# Side-chain replacements in a minibinder against a YopX domain protein

The target is the YopX protein domain-containing protein of *Putridiphycobacter roseus*.

Target sequence: MKDSSIKYVFSDSWKELYFHDSPIKNIELSIDKICVELDFAHVLKSHSGNTFGKTICGKNATLKIDGVSNLEIVGYKNPDNIEYVIPNEDLELNEIMTHGLLDDGRFTIEGFNESQLGGWCKIIFFASKIELSFNEIMESWVTIGEKEKVK

Starting binder sequence: MTVEEIFEELLERAEKLSTSLEDSVIKKISIIKNLPDDKQKLNFLKKYLIALKKSYRVIIKEELGEKRAEDFEDMIEDMLDKIDDALS

Co-folded model of the target and the binder:
């Protein structure tokens, strides 16, 4: 891994981070921490730490989550989509599809793995700190627009 | 509607909205098509669409504004209704 002279760090503001379709290179669960290595992650222009005036995409991003408690991993059994608890050591997650906050303040990360067809799972937890970091900004591949507009 | 018809309509609507959404939908449909039965396909598609609504609404609102985010949300809800009908 090459040493980088620039590091971008974005703290908290969970809802203003964007992870949809991001492949997971590595995910580590420890006693009170979650660390996710991602191919990319977006920081929305509305994120409190974003001074770029636009949504940016970080390449090879690290998501660190501290103060983790009450961690639960939920899987879904086929074909009836019945929830079941996955032991922490059995977590398999290849891609984040969405993230969020529950009404009770718990954080969520949801996605699937390709090695288990239909292997959707949801990670649910309390946390005290969120930090997203990366050394390189790449061109955003997320483009919203109309291919054909007639008005 | 059949499962296949639902996939085709979702793809068609995604294509009209953005290239990145279209690419995402193509990838997910290819995964879902490999599931062994229609009930499992529809249930997975439902989870995917709920997640997509939550995630993509955010970036549409950020880039295009609230009205366009509401239109996207309405489109996804319409597709979810079709899935629910097919599951019944």
């Amino acid at each position: 891994m090459k040493d980088s002279s620039i590091k971008y760090v974005f703290s908290d503001s969970w809802k203003e981070l964007y992870f949809h379709d991001s492949p997971i290179k590595n995910i580590e669960l420890s006693i009170d921490k979650i660390c996710v290595e991602l191919d990319f992650a977006h920081v929305l222009k509305s994120h409190s730490g974003n001074t770029f005036g636009k949504t940016i995409c970080g390449k090879n991003a690290t998501l660190k989550i501290d103060g983790v408690s009450n961690l639960e991993i939920v899987g879904y059994k086929n074909p009836d989509n019945i929830e079941y608890v996955i032991p922490n050591e059995d977590l398999e997650l290849n891609e984040i599809m969405t993230h969020g906050l529950l009404d009770d303040g718990r954080f969520t990360i949801e996605g699937f793995n390709e090695s288990q067809l239909g292997g959707w799972c949801k990670i649910i937890f309390f946390a005290s700190k969120i930090e997203l970091s990366f050394n390189e900004i790449m061109e955003s591949w997320v483009t919203i627009g109309e291919k054909e507009k007639v008005k | 509607m059949t499962v296949e018809e639902i996939f085709e309509e979702l793809l068609e609507r995604a294509e009209k909205l953005s290239t990145s959404l279209e690419d995402s939908v193509i990838k997910k449909i290819s995964i879902i098509k490999n599931l062994p039965d229609d009930k499992q396909k529809l249930n997975f598609l439902k989870k995917y669409l709920i997640a997509l609504k939550k995630s993509y609404r955010v970036i549409i609102k950020e880039e295009l504004g609230e009205k366009r985010a509401e239109d996207f949300e309405d489109m996804i809800e319409d597709m979810l209704d079709k899935i629910d009908d097919a599951l019944s």

All structures and binding outcomes described here are computed, not measured.

## 1. Position 54

The first step changes K to E at position 54, where the binder's lysine only grazes target T98. By the model, the variant is about as likely to bind as the starting design, which remains the incumbent. The glutamate is equally peripheral, which may explain why reversing the charge is tolerated.

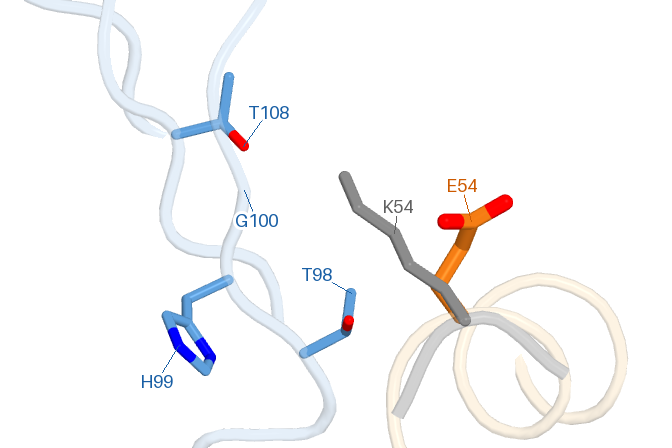
K to E at binder position 54 near target T98, with the old side chain gray, the new one orange and target residues blue. Only one of the repeated predictions is pictured each time, with dashes for its possible hydrogen bonds; the text follows the consensus of the predictions, so the two can differ.

## 2. Positions 34, 56 and 64

Three replacements come together: N to K at position 34, Y to A at position 56 and L to Y at position 64. Binder N34 rests against target L117, and binder Y56 and L64 against target I144. The model rates this variant less likely to bind, so it is dropped. None of the new side chains makes more than a glancing contact. Lost hydrophobic packing is a plausible cause, though no single replacement can be blamed.

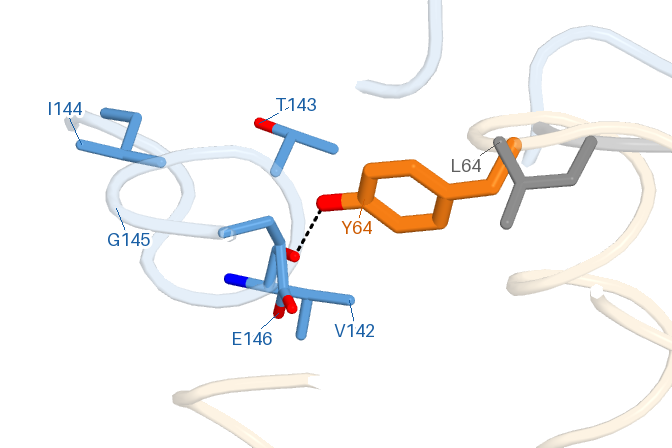
L to Y at binder position 64, beside target V142 to E146.

## 3. Position 64

This step changes L to I at position 64, where the leucine lies against target I144. The predicted likelihood of binding holds steady, and the incumbent stays. The isoleucine meets target E146 instead, suggesting that the leucine's particular contact is dispensable.

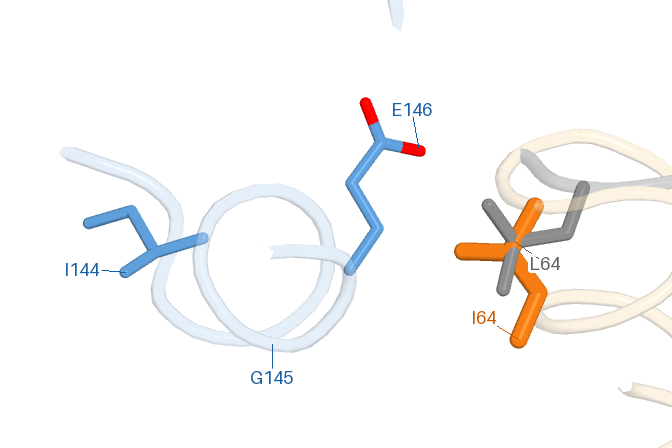
L to I at binder position 64, with target I144, G145 and E146.

## 4. Position 51

The replacement is A to L at position 51, whose methyl group sits among target M97, T98 and W120. Binding becomes less likely, by the model, and alanine is retained. Of those partners the leucine keeps only W120, and further along the helix binder N43 loses its hydrogen bond to target P79. The site probably has too little room for a larger side chain.

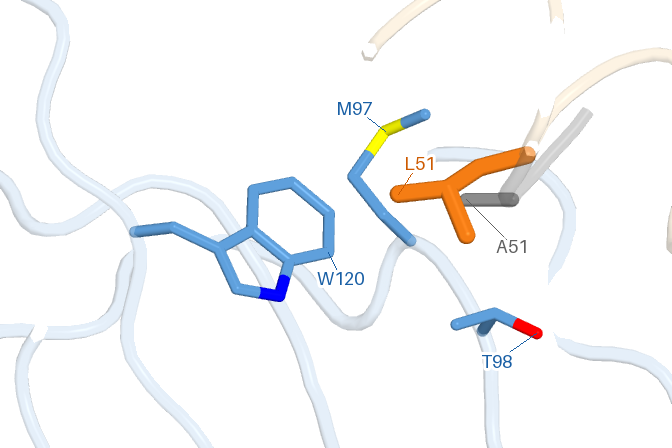
A to L at binder position 51, with target M97, T98 and W120.

## 5. Positions 28, 31 and 40

This step combines K to H at position 28, I to R at position 31 and Q to S at position 40. The lysine forms salt bridges with target D21 and E95, the isoleucine contacts target F112 and E114, and the glutamine hydrogen-bonds to target N78. By the model, the result is more likely to bind, and it becomes the incumbent.

Binder H28 hydrogen-bonds to target D21 and keeps the lysine's packing against target M97 and F112. Binder R31 pairs with target E95 and E114 while still touching F112, and binder S40 lies against target N78 and P79. Arginine plausibly suits acids that flank an aromatic ring, but the gain belongs to the three replacements jointly.

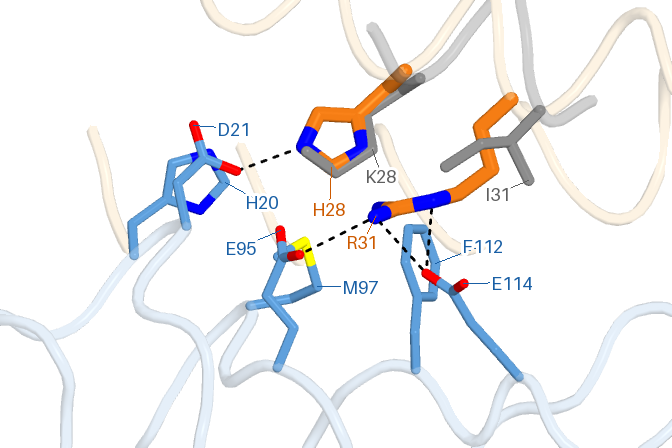
K to H at binder position 28 and I to R at position 31, with target D21, E95, M97, F112 and E114.

## 6. Position 20

Next comes S to Q at position 20, where the serine only brushes target W141 and V142. The model finds binding about equally likely, and the serine stays. The glutamine rests on target W141 and hydrogen-bonds to its backbone, a gain perhaps offset by the cost of ordering a flexible side chain.

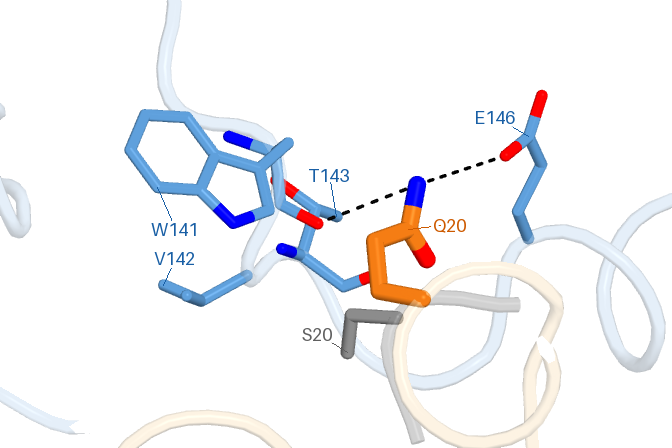
S to Q at binder position 20, with target W141, V142 and T143.

## 7. Position 60

The replacement I to M at position 60 alters a residue with no lasting target contact in the incumbent. Predicted binding is neither more nor less likely, and the change is not kept. Methionine also fails to engage the target, which probably accounts for the indifference.

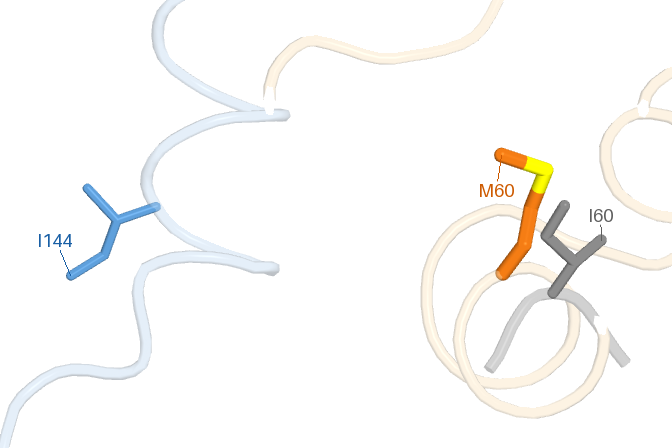
I to M at binder position 60, with target I144.

## 8. Positions 24, 31 and 56

The replacements are S to E at position 24, R to I at position 31 and Y to Q at position 56. The serine hydrogen-bonds to target H20 and D21, the arginine bridges to target E95 and E114, and the tyrosine skims target Y18. This variant is less likely to bind, by the model, and is set aside.

Although binder Q56 gains a hydrogen bond to target Y18, binder E24 puts a negative charge beside target D21, and the arginine's salt bridges vanish. A poorer charge match to this acidic patch is the likely reason.

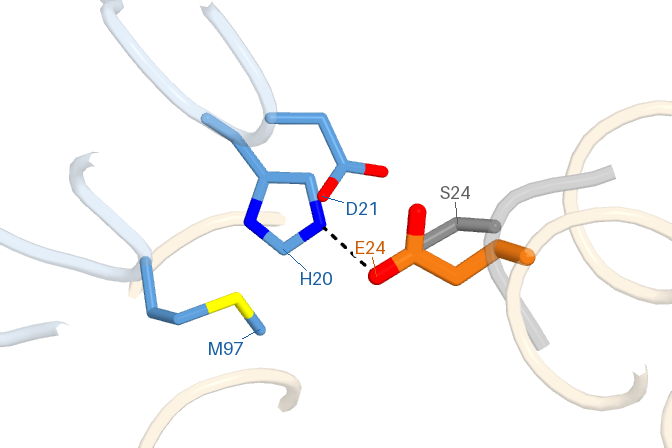
S to E at binder position 24, with target H20, D21 and M97.

## 9. Positions 15, 43 and 55

This step makes E to Q at position 15, N to D at position 43 and S to I at position 55. The glutamate has no stable partner, while the asparagine and serine hydrogen-bond to the target backbone at P79 and M97, respectively. The model judges binding less likely, and the incumbent stands.

The binder shifts on the target. Its Q15 backbone reaches target K149, but its D43 makes no lasting contact, and its I55 lies against target Y18 and H20. Isoleucine cannot supply serine's side-chain hydrogen bond, and aspartate may be repelled by target D80; either could contribute.

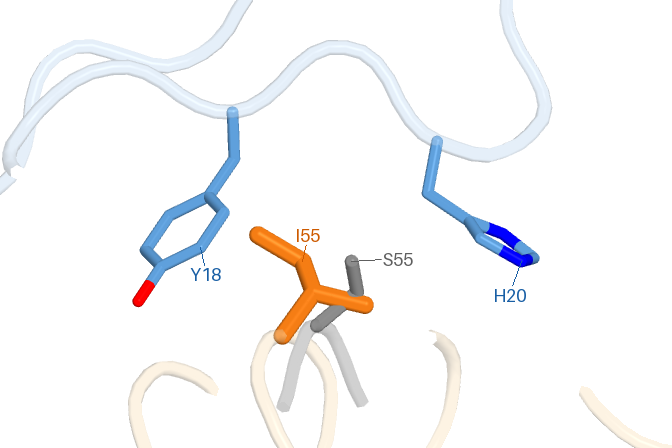
S to I at binder position 55, with target Y18 and H20 and the old binder laid onto the new pose.

## 10. Position 15

The change E to A at position 15 trims a side chain that does not consistently reach the target. By the model, binding is about as likely as before, so the glutamate remains. The alanine just grazes target K149, and this side chain appears to matter little.

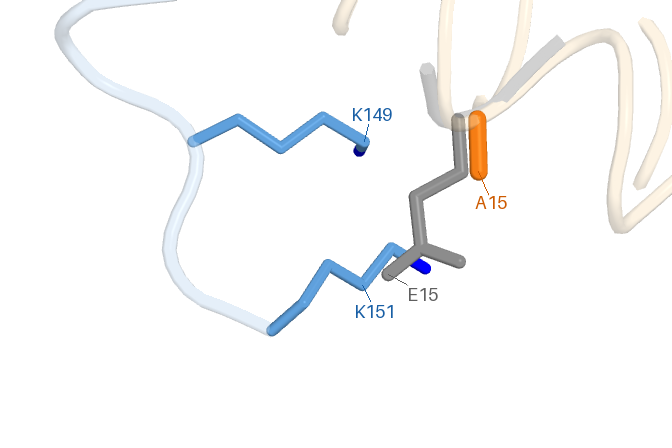
E to A at binder position 15, with target K149 and K151.

## 11. Positions 15, 40 and 43

Here E to L at position 15 joins S to N at position 40 and N to M at position 43. The glutamate is unengaged, the serine touches target N78 and P79, and the asparagine bonds to the backbone of target P79. The modelled likelihood of binding hardly moves, and none is carried forward.

Binder L15 stays free, binder N40 hydrogen-bonds to target N78, and binder M43 leans on target P79. These contacts may simply balance the lost backbone bond.

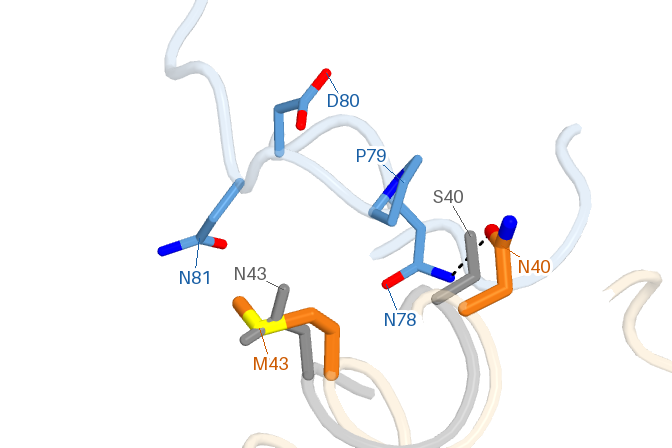
S to N at binder position 40 and N to M at position 43, with target N78 to N81.

## 12. Positions 16, 48 and 55

The replacements are K to E at position 16, Y to L at position 48 and S to H at position 55. The lysine and tyrosine lightly touch target K151 and H20, respectively; the serine sits against target H20 and T98 and bonds to the M97 backbone. The model makes this design less likely to bind, and it is discarded.

Binder H55 contacts target Y18, H20 and H99 and hydrogen-bonds to T98, while the other new residues make little or no contact. Binder A51, however, loses target W120, and binder K47 loses target Y76. The histidine may gain its contacts by displacing its neighbours, although its effect is not isolated.

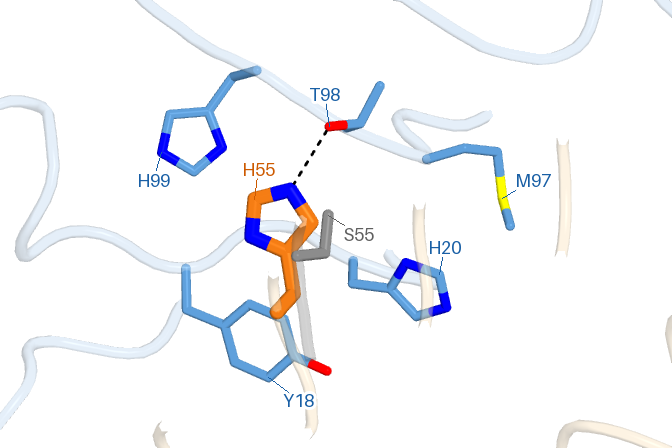
S to H at binder position 55, with target Y18, H20, M97, T98 and H99.

## 13. Position 43

This step changes N to Y at position 43, where the asparagine hydrogen-bonds to the backbone of target P79. Binding is more likely, by the model, and the variant takes over as the incumbent. The tyrosine lies along target D80 and N81; elsewhere, binder K27 gains a salt bridge to target D21, and binder V58 and I59 meet target L44. The gain is due to this replacement alone, probably because a broad ring covers the target loop better than a small amide does.

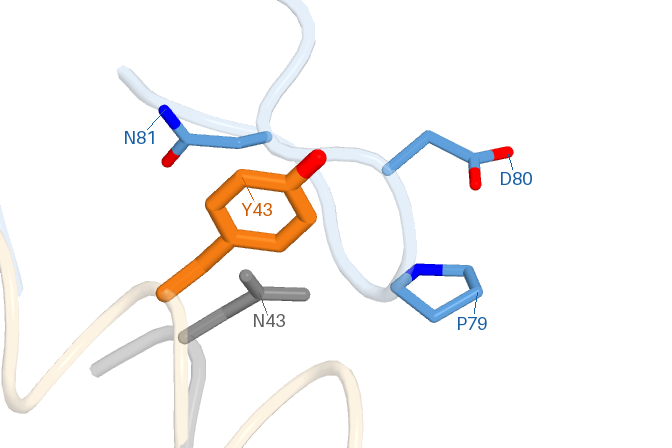
N to Y at binder position 43, with target P79, D80 and N81.

## 14. Positions 51, 55 and 62

This step brings A to F at position 51, S to W at position 55 and E to D at position 62. The alanine nestles among target M97, T98 and W120, the serine now hydrogen-bonds to target T98, and the glutamate bonds to target K45, S46 and T55. By the model, the design is far less likely to bind, leaving the incumbent in place.

Binder F51 keeps only target T98, binder W55 only target Y18, and binder D62 only target T55. The large rings probably crowd a close-fitting surface, while aspartate seems too short to reach all the glutamate's partners.

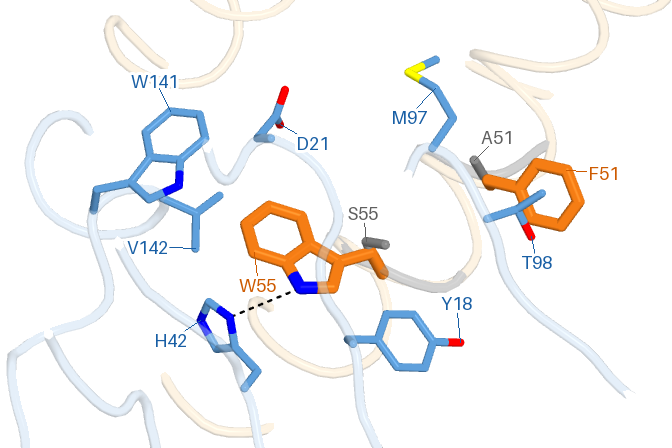
S to W at binder position 55 and A to F at position 51, with target Y18, M97 and T98 and the old binder laid onto the new pose.

## 15. Positions 22, 31 and 35

The replacements are E to Q at position 22, R to E at position 31 and L to H at position 35. The glutamate pairs with target K149, the arginine pairs with target E95 and touches F112, and the leucine brushes target N78. The predicted likelihood of binding falls sharply, and all three are rejected.

Both salt bridges disappear, and binder E31 sits near the like-charged target E114, while binder H35 remains marginal. Lost attraction and added repulsion together offer a likely explanation.

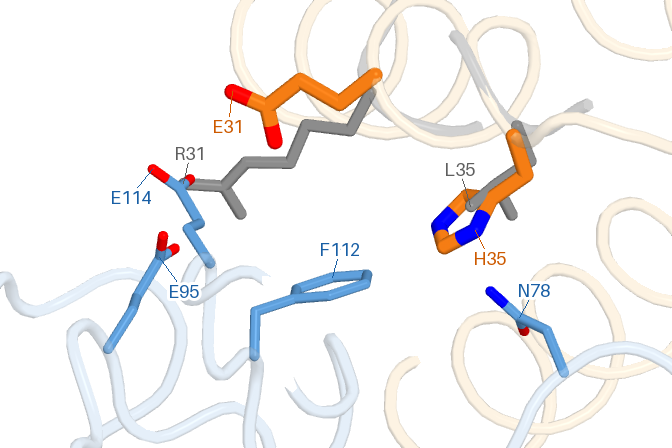
R to E at binder position 31 and L to H at position 35, with target N78, E95, F112 and E114.

## 16. Positions 18, 39 and 55

This step combines S to A at position 18, K to W at position 39 and S to I at position 55. Binder S18 grazes target E146, binder K39 forms a salt bridge with target D80, and binder S55 hydrogen-bonds to target T98. The model finds the variant much less likely to bind, and the incumbent is kept.

The binder shifts, with its A18 still marginal, its W39 against target N78 and its I55 against target Y18 and H42. Nonpolar contact apparently fails to make up for the lost salt bridge and hydrogen bond.

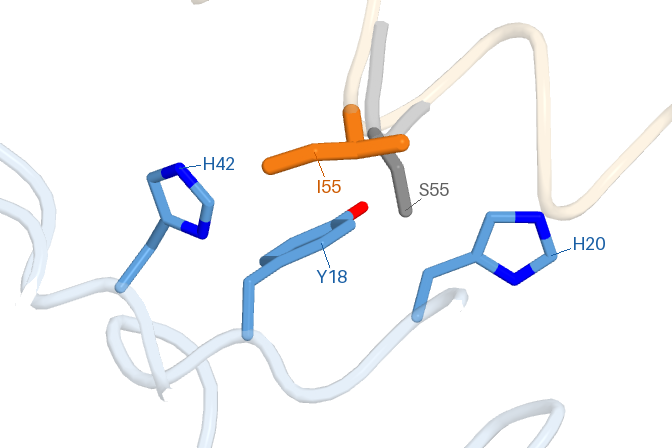
S to I at binder position 55, with target Y18, H20 and H42 and the old binder laid onto the new pose.

## The final design and what the predictions favor

The best design overall comes from step 13 and is more likely to bind than the start, by the model. It carries K to H at position 28, I to R at position 31, Q to S at position 40 and N to Y at position 43.

Final binder sequence: MTVEEIFEELLERAEKLSTSLEDSVIKHISRIKNLPDDKSKLYFLKKYLIALKKSYRVIIKEELGEKRAEDFEDMIEDMLDKIDDALS

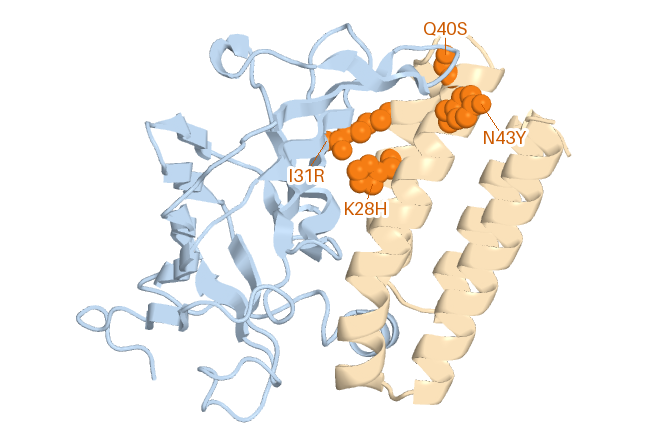
The final complex, with the target pale blue, the binder pale orange and side chains that differ from the start as orange spheres.

On the binder's second helix, the predictions favor positive charges and hydrogen-bond donors facing target D21, E95 and E114. Binder S24, K27, H28 and R31 provide them. Designs with glutamate at position 24 or 31 fare worse, though each also carries other replacements.

On the third helix, they favor small residues at positions 51 and 55, opposite target M97 and T98. The evidence for alanine at 51 is direct, whereas that for serine at 55 comes from combinations, in which every larger residue accompanies a loss. Bulk is better placed at position 43, where tyrosine covers target D80 and N81. Nearby, binder F44 and K47 rest on target W120, although neither is varied. Binder K39 and E62 make polar contacts at opposite ends of this helix and appear worth keeping.

The single replacements at binder positions 15, 20, 54, 60 and 64 make little predicted difference. What the predictions chiefly disfavor is negative charge against the target's acidic patch and added bulk at binder positions 51 and 55.